# A nanobody interface with TusB

The target was sulfurtransferase complex subunit TusB from Methylococcales.

Target sequence: MGVLHLVSRSPGESLALAQCLERAGASDAVLLLEGGVYAAIKDSVLAPKLAGSMQCVTIHALAPDLRARGIAAEEVIAGVVLIEYEGFVELSILHNPIISWS

Starting nanobody sequence: QVQLQESGGGLVQPGGSLRLSCAASGDTSNIWIVGWYRQAPGHQRELVAVKYLLGYTYYTESVKGRFTISRDNARKMVYLQMNSLKPEDTAVYYCNARVFGGGGPGSSDGNYWGQGTQVTVSS

Predicted starting complex, target first:
């Protein structure tokens, strides 16, 4: 099974997302949640790296965390899958192990 | 390995409908996500819809409510029903499938694409 990578810190707070993207493979999923959702905004410093990585790994952002921070779906990088909690549950069932990056 | 072949594209008037099909062959037992992407001339390939193994679906905002992704595992088919088509839906549409047990970091092993099918919505 592939790995579910959880990234909860913004690029301004840590290197977590950058490190995660170096390790993630085609059968893995990356989920941005909590403060990590800021990385998914079109103007983020890691936007080019995320866009490039989407050819290899699926990138997700937790929609409740985007809404809690006032981020509209239109502000998110095209290709990032916006998931509700139901989608998070499915990712958790389909992947092993689950690794947090902070 | 997985091979993907799209069909069903064509020319349609605004407001019309098309159903795209994607036939999957090869080692299809480990597919965990299927999807449709599209690319208009001069633009980057963009996500249209994905469907996960257990049924969760996602649609990009511009197609939500108009497009429906579905999968027939017995026939090894993935479909995209496109209704209420608009000129801005004009693009080459690509089928995508991802499998468990793909290659390591940075590898495209386990991530498969079809050759694309042209959809043209002309006023």
């Amino acid at each position: 099974m592939g790995v579910l990578h959880l990234v909860s810190r913004s690029p301004g707070e840590s290197l977590a997302l950058a490190q995660c993207l170096e390790r993630a493979g085609a059968s893995d999923a990356v989920l941005l949640l909590e403060g990590g959702v800021y990385a998914a905004i079109k103007d983020s410093v890691l936007a080019p790296k995320l866009a490039g990585s989407m050819q290899c790994v699926t990138i997700h952002a937790l929609a409740p965390d985007l809404r809690a921070r006032g981020i509209a779906a239109e502000e998110v990088i095209a290709g990032v899958v916006l998931i509700e909690y139901e989608g998070f549950v499915e990712l958790s069932i389909l992947h092993n192990p689950i690794i947090s990056w902070s | 390995q997985v091979q993907l072949q799209e069909s069903g594209g064509g020319l349609v008037q605004p407001g019309g409908s098309l159903r795209l099909s994607c036939a999957a062959s090869g080692d299809t037992s480990n597919i965990w996500i299927v999807g449709w992407y599209r690319q208009a001339p001069g633009h980057q390939r963009e996500l249209v819809a994905v469907k996960y193994l257990l049924g969760y679906t996602y649609y990009t905002e511009s197609v939500k409510g108009r497009f429906t992704i579905s999968r027939d595992n017995a026939r090894k088919m993935v479909y995209l029903q496109m209704n209420s088509l608009k000129p801005e839906d004009t693009a080459v549409y690509y089928c995508n499938a991802r499998v468990f047990g793909g290659g390591g970091p940075g590898s495209s092993d386990g991530n498969y694409w079809g050759q694309g099918t042209q959809v043209t919505v002309s006023s």

All structures and binding effects here were predicted from computer models of the interface, not measured.

## The CDR loops at the target surface

The first trial, Y52W in the binder's CDR2 (numbering is sequential along each chain), was predicted to be severely damaging. Y52 had hydrogen-bonded to target H60 and packed against target V81, E90 and L91. With tryptophan, the nanobody could not be placed reliably. The indole is larger and lacks the hydroxyl, so it probably fitted poorly in a site that used both parts of tyrosine. The starting design remained the parent sequence.

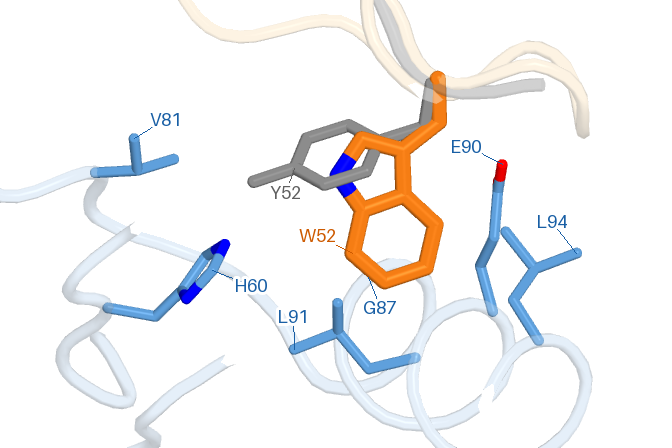
Y52W laid onto the earlier design's pose, with the old side chain gray, the new one orange, and target H60, V81, G87, E90, L91 and L94 blue. Throughout, dashed lines are the polar contacts of just the one model drawn; the discussion ignores those that don't recur across predictions.

Trial 2 paired I33L in CDR1 with F100K in CDR3 and was predicted to be advantageous. L33 grazed target T58, where isoleucine had made no lasting target contact. K100 gave up phenylalanine's packing against target L94 and only brushed target S27. Such light contacts did not explain the gain, and neither mutation could be credited alone. Both entered the parent sequence.

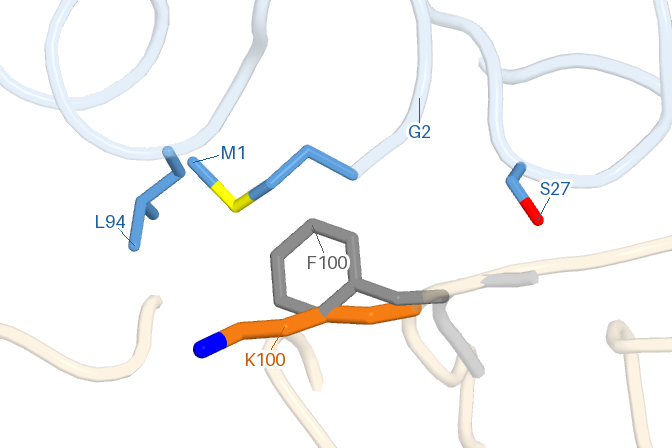
F100K beside target M1, G2, S27 and L94.

In trial 3, L53S was predicted to be strongly advantageous and was carried forward. Leucine had rested against target L94, which serine hardly reached. Elsewhere, binder W32 gained packing against target L91 and binder Y52 against target H60 and G87, although binder L54 lost its backbone hydrogen bond to target E90. The smaller residue may have let the nearby aromatic rings settle more closely onto the surface.

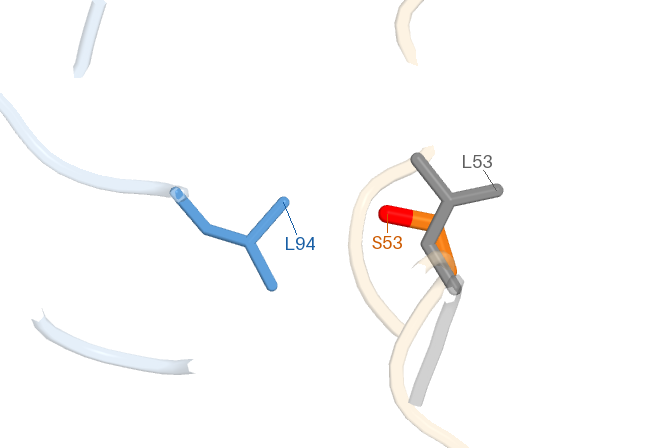
L53S next to target L94.

## CDR2 around target E90

Y56H, in trial 4, was predicted to be highly damaging. The tyrosine had lain across target I83, E86, G87 and E90, hydrogen-bonding to the backbone of target E84 and, through its own backbone, to E90. Histidine kept only the packing against E90, and binder Y52 lost its packing on target H60 and G87. The shorter, more polar ring apparently could not span this patch.

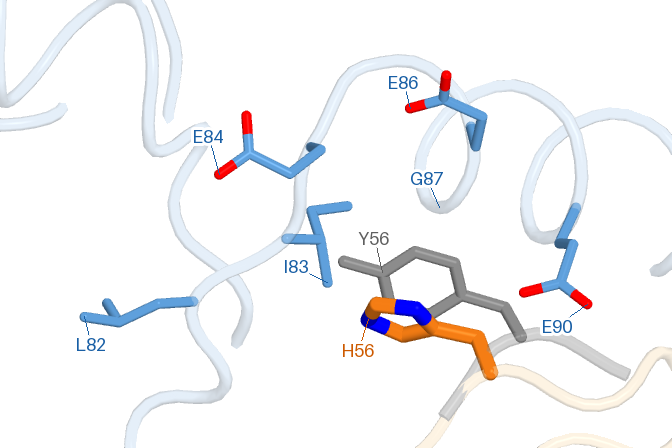
Y56H among target I83, E84, E86, G87 and E90.

Trial 5 made the mutation L54M, with a severely damaging predicted effect. Methionine packed against target E90, I93 and L94, just as leucine had, so the contacts offered no explanation. One possibility is that a flexible, unbranched chain fitted this helical surface less snugly and cost more to hold still.

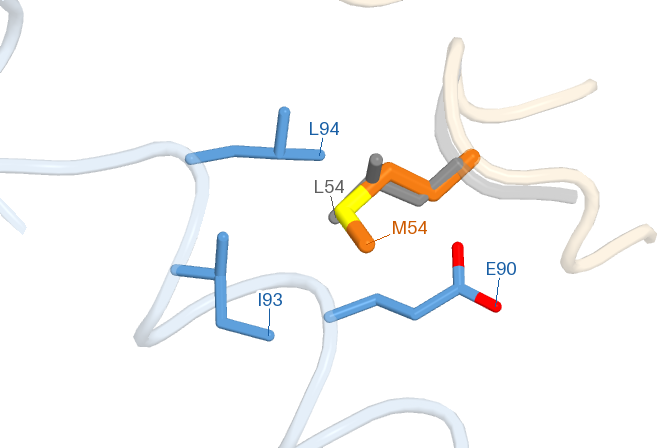
L54M against target E90, I93 and L94.

At the same position, L54Y in trial 6 was predicted to be tolerated, with essentially no change. The nanobody shifted, and tyrosine lay against target E86, G87 and E90, leaving I93 and L94. New contacts included binder R45 with target Q55 and binder Y52 with target V81, while binder W32 lost its packing on target T58 and Y52 its packing on target H60 and G87. The gains and losses seemed to cancel, and the parent sequence kept leucine.

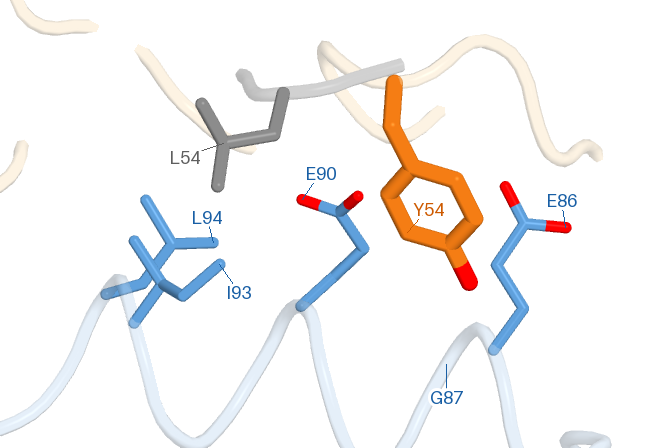
L54Y with target E86, G87, E90, I93 and L94.

For G55K in trial 7, the prediction was strongly damaging. The backbone hydrogen bond from this position to target E90 survived, so no lost contact accounted for the result. Glycine can adopt backbone angles that strain other residues, and this part of CDR2 may have depended on that freedom.

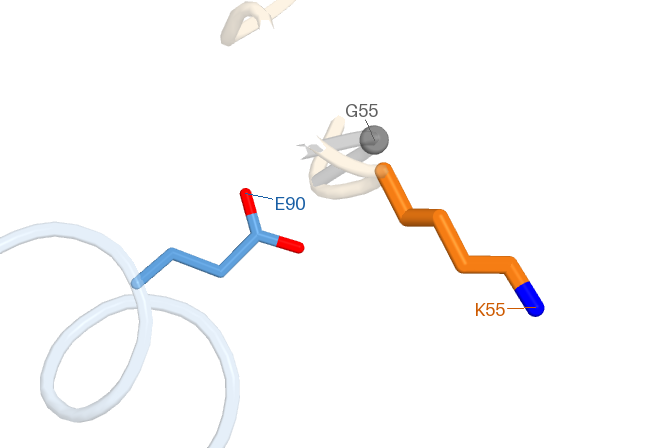
G55K beside target E90.

## CDR3 and binder position 56

Trial 8 introduced G104D in CDR3, which was predicted to be tolerated but to bring no real benefit. Glycine had skimmed target G25 and A26, and aspartate skimmed only G25, while binder G106 gained a backbone-to-backbone hydrogen bond with target A24. The position seemed peripheral enough to leave a charge in solvent. The mutation was not kept.

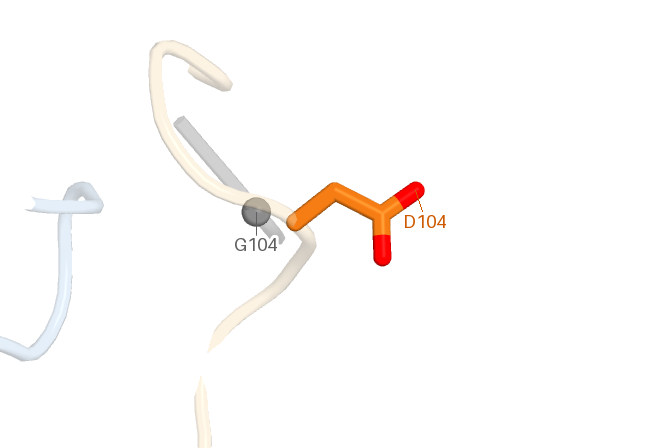
G104D, with no target residue near enough to be drawn.

Removing a side chain with Y56G, in trial 9, was predicted to be very damaging. The backbone hydrogen bond to target E90 remained, but all the ring's packing went, along with the bond to target E84. Binder W32 and Y52 also lost packing. New contacts from binder Y58 to target I83 and binder R98 to target T58 evidently did not compensate. As with histidine, the result pointed to the tyrosine side chain itself.

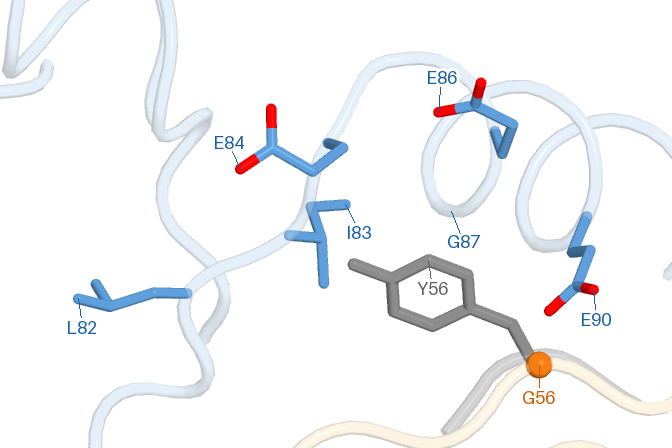
Y56G over target I83, E84, E86, G87 and E90.

The reversion K100F, in trial 10, was predicted to be advantageous. In this comparison lysine lay against target M1, whereas phenylalanine reached both M1 and L94. Bridging two hydrophobic side chains plausibly outweighed the loss of a backbone hydrogen bond from binder G102 to target S27. This hinted that I33L had been the useful half of trial 2, though the intervening L53S left that uncertain. The parent sequence now carried L33, S53 and F100.

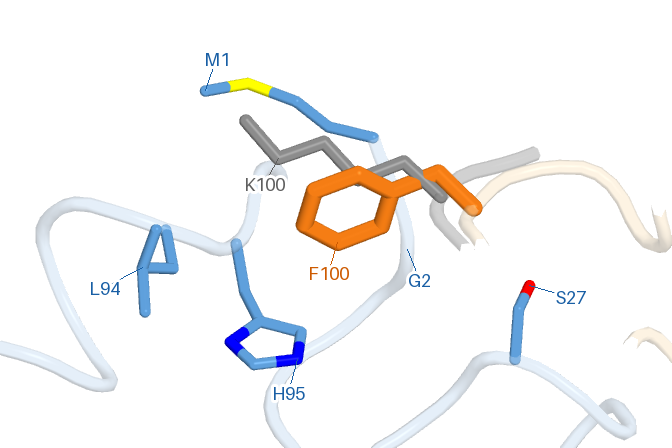
K100F near target M1, G2, S27, L94 and H95.

Trial 11 combined L33I with Y56I, and the pair was predicted to be severely damaging. No dependable binding arrangement emerged, so the new contacts could not be read. L33 had only grazed target T58, whereas Y56 had made extensive contacts between target I83 and E90. Losing the tyrosine was the likelier cause, given its other replacements, but this trial did not separate the two mutations.

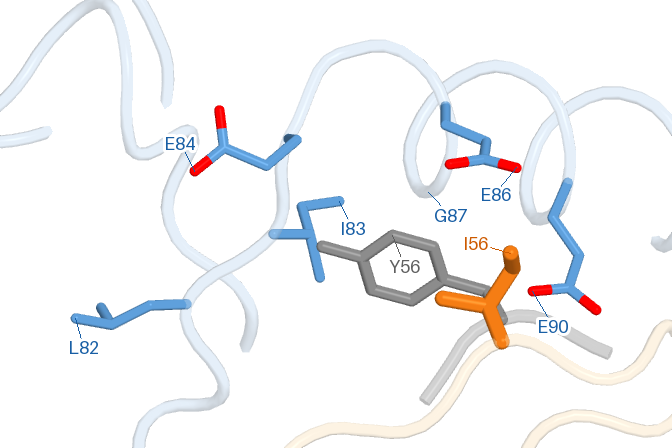
Y56I with target I83, E84, E86, G87 and E90.

## CDR1 near target T58

In trial 12, L33F was predicted to be strongly damaging. Phenylalanine turned a glancing contact with target T58 into real packing, and binder G102 regained its bond to target S27. However, binder W32 lost target L91, binder Y52 lost target G87, and binder R98 lost its hydrogen bond to the backbone of target M54. The bulkier ring may have made its own contact at its neighbours' expense.

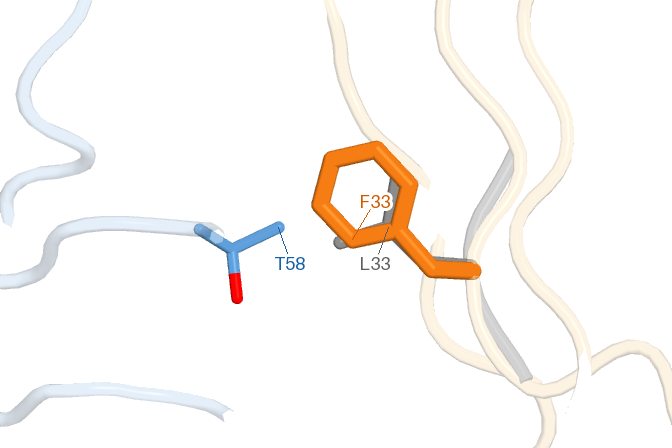
L33F beside target T58.

The prediction for W32M, in trial 13, was highly damaging. Tryptophan had spanned target T58, L91 and H95, while methionine reached target S27 and H95. Binder Y52, Y56 and F100 each lost a packing contact, and binder E61 came close to the like charge of target E74. Two hydrogen bonds gained elsewhere did not rescue it, suggesting that the broad indole helped seat the whole interface.

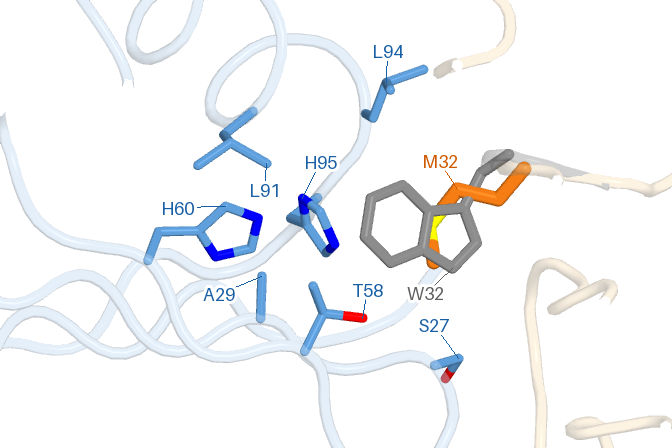
W32M among target S27, T58, L91 and H95.

## The loops facing target E90 to H95

S53F and F100T were tested together in trial 14 and were predicted to be very damaging. F53 packed against target L94, while T100 lost that residue and kept only target M1. Binder Y52 lost packing on target H60, G87 and L94, although binder V50 gained target V81 and binder L54 recovered its backbone bond to target E90. This looked partly like trial 3 in reverse, but either mutation could have been responsible.

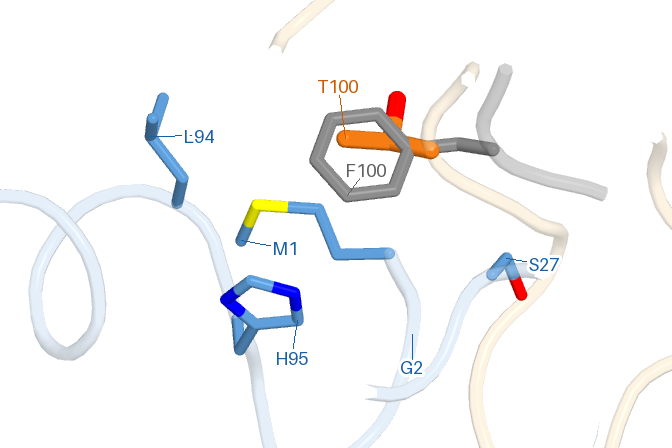
F100T near target M1, G2, S27, L94 and H95.

Trial 15, W32N, had a severely damaging predicted effect. Asparagine lost the packing against target T58, L91 and H95 and made only faint contact with target L94. The nanobody moved, with binder L47 coming off target G79 and binder Y52 no longer packing on target H60 and G87. Since neither flexible methionine nor small, polar asparagine could substitute, the size and flatness of tryptophan probably mattered.

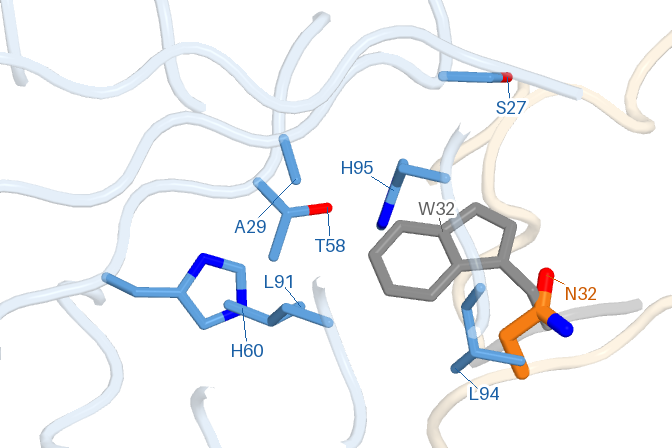
W32N with target T58, L91, L94 and H95.

G55S, in trial 16, was predicted to be highly damaging. Glycine's backbone had hydrogen-bonded to target E90, but the serine variant gave no trustworthy placement to inspect. That even a small side chain fared badly, as lysine had, supported the inference that this position needed glycine's backbone freedom or had no room to spare.

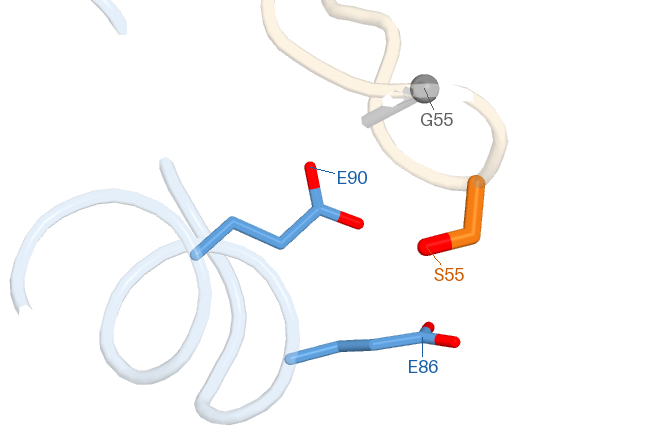
G55S laid onto the earlier design's pose, beside target E86 and E90.

In trial 17, the mutation F100L was predicted to be strongly damaging. Packing against target M1 and L94 gave way to marginal contacts with target G2, S27, L94 and H95. Binder G102 regained its bond to target S27, while binder R98 lost its bond to the backbone of target M54. Hydrophobicity alone seemed insufficient, since leucine, like lysine and threonine, failed to bridge M1 and L94.

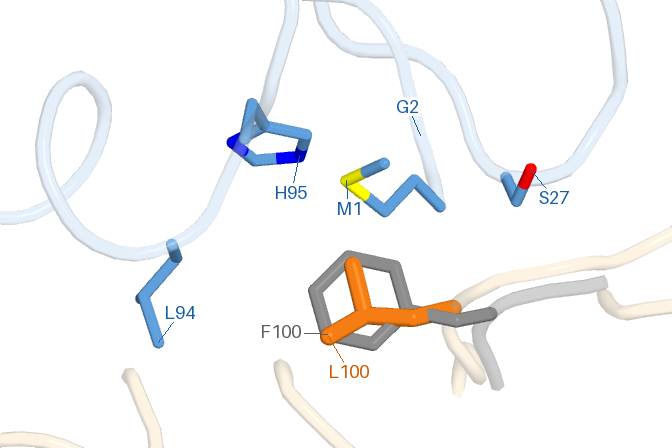
F100L among target M1, G2, S27, L94 and H95.

## The whole interface

The best design was the parent sequence established in trial 10. It differed from the start only by I33L and L53S, which together were predicted to be strongly advantageous.

Final nanobody sequence: QVQLQESGGGLVQPGGSLRLSCAASGDTSNIWLVGWYRQAPGHQRELVAVKYSLGYTYYTESVKGRFTISRDNARKMVYLQMNSLKPEDTAVYYCNARVFGGGGPGSSDGNYWGQGTQVTVSS

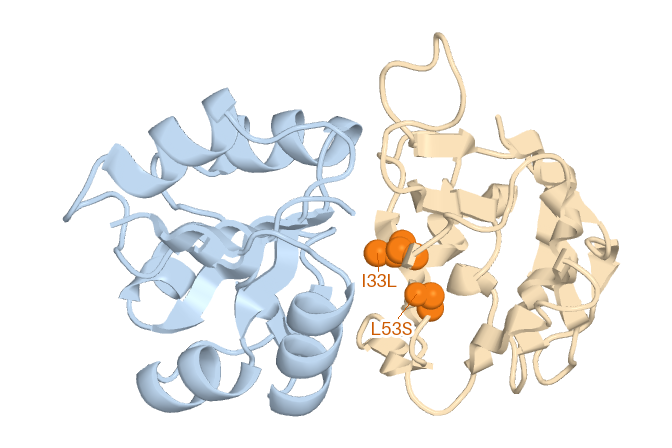
The final complex, with the target pale blue, the binder pale orange, and the side chains changed by I33L and L53S as orange spheres.

On this face of TusB, the predictions favored aromatic side chains arranged around the helix bearing target E90, L91 and L94. Binder Y52 and Y56 each combined ring packing with a hydrogen bond, to target H60 and the backbone of target E84 respectively. Binder W32 covered target T58, L91 and H95, and binder F100 bridged target M1 and L94. Binder L47 and Y58 packed around target V81, and binder R98 and N111 bonded to the target backbone from M54 to C56, though these four were never mutated.

Between the rings, the predictions favored binder residues that seemed to let them settle: small serine at 53, glycine at 55, and leucine over phenylalanine at 33. Position 54 accepted leucine or, with a shifted pose, tyrosine, but not methionine. The predictions argued against replacing the aromatics at 32, 52, 56 and 100, adding a side chain at 55, or adding bulk that won one local contact while loosening several nearby.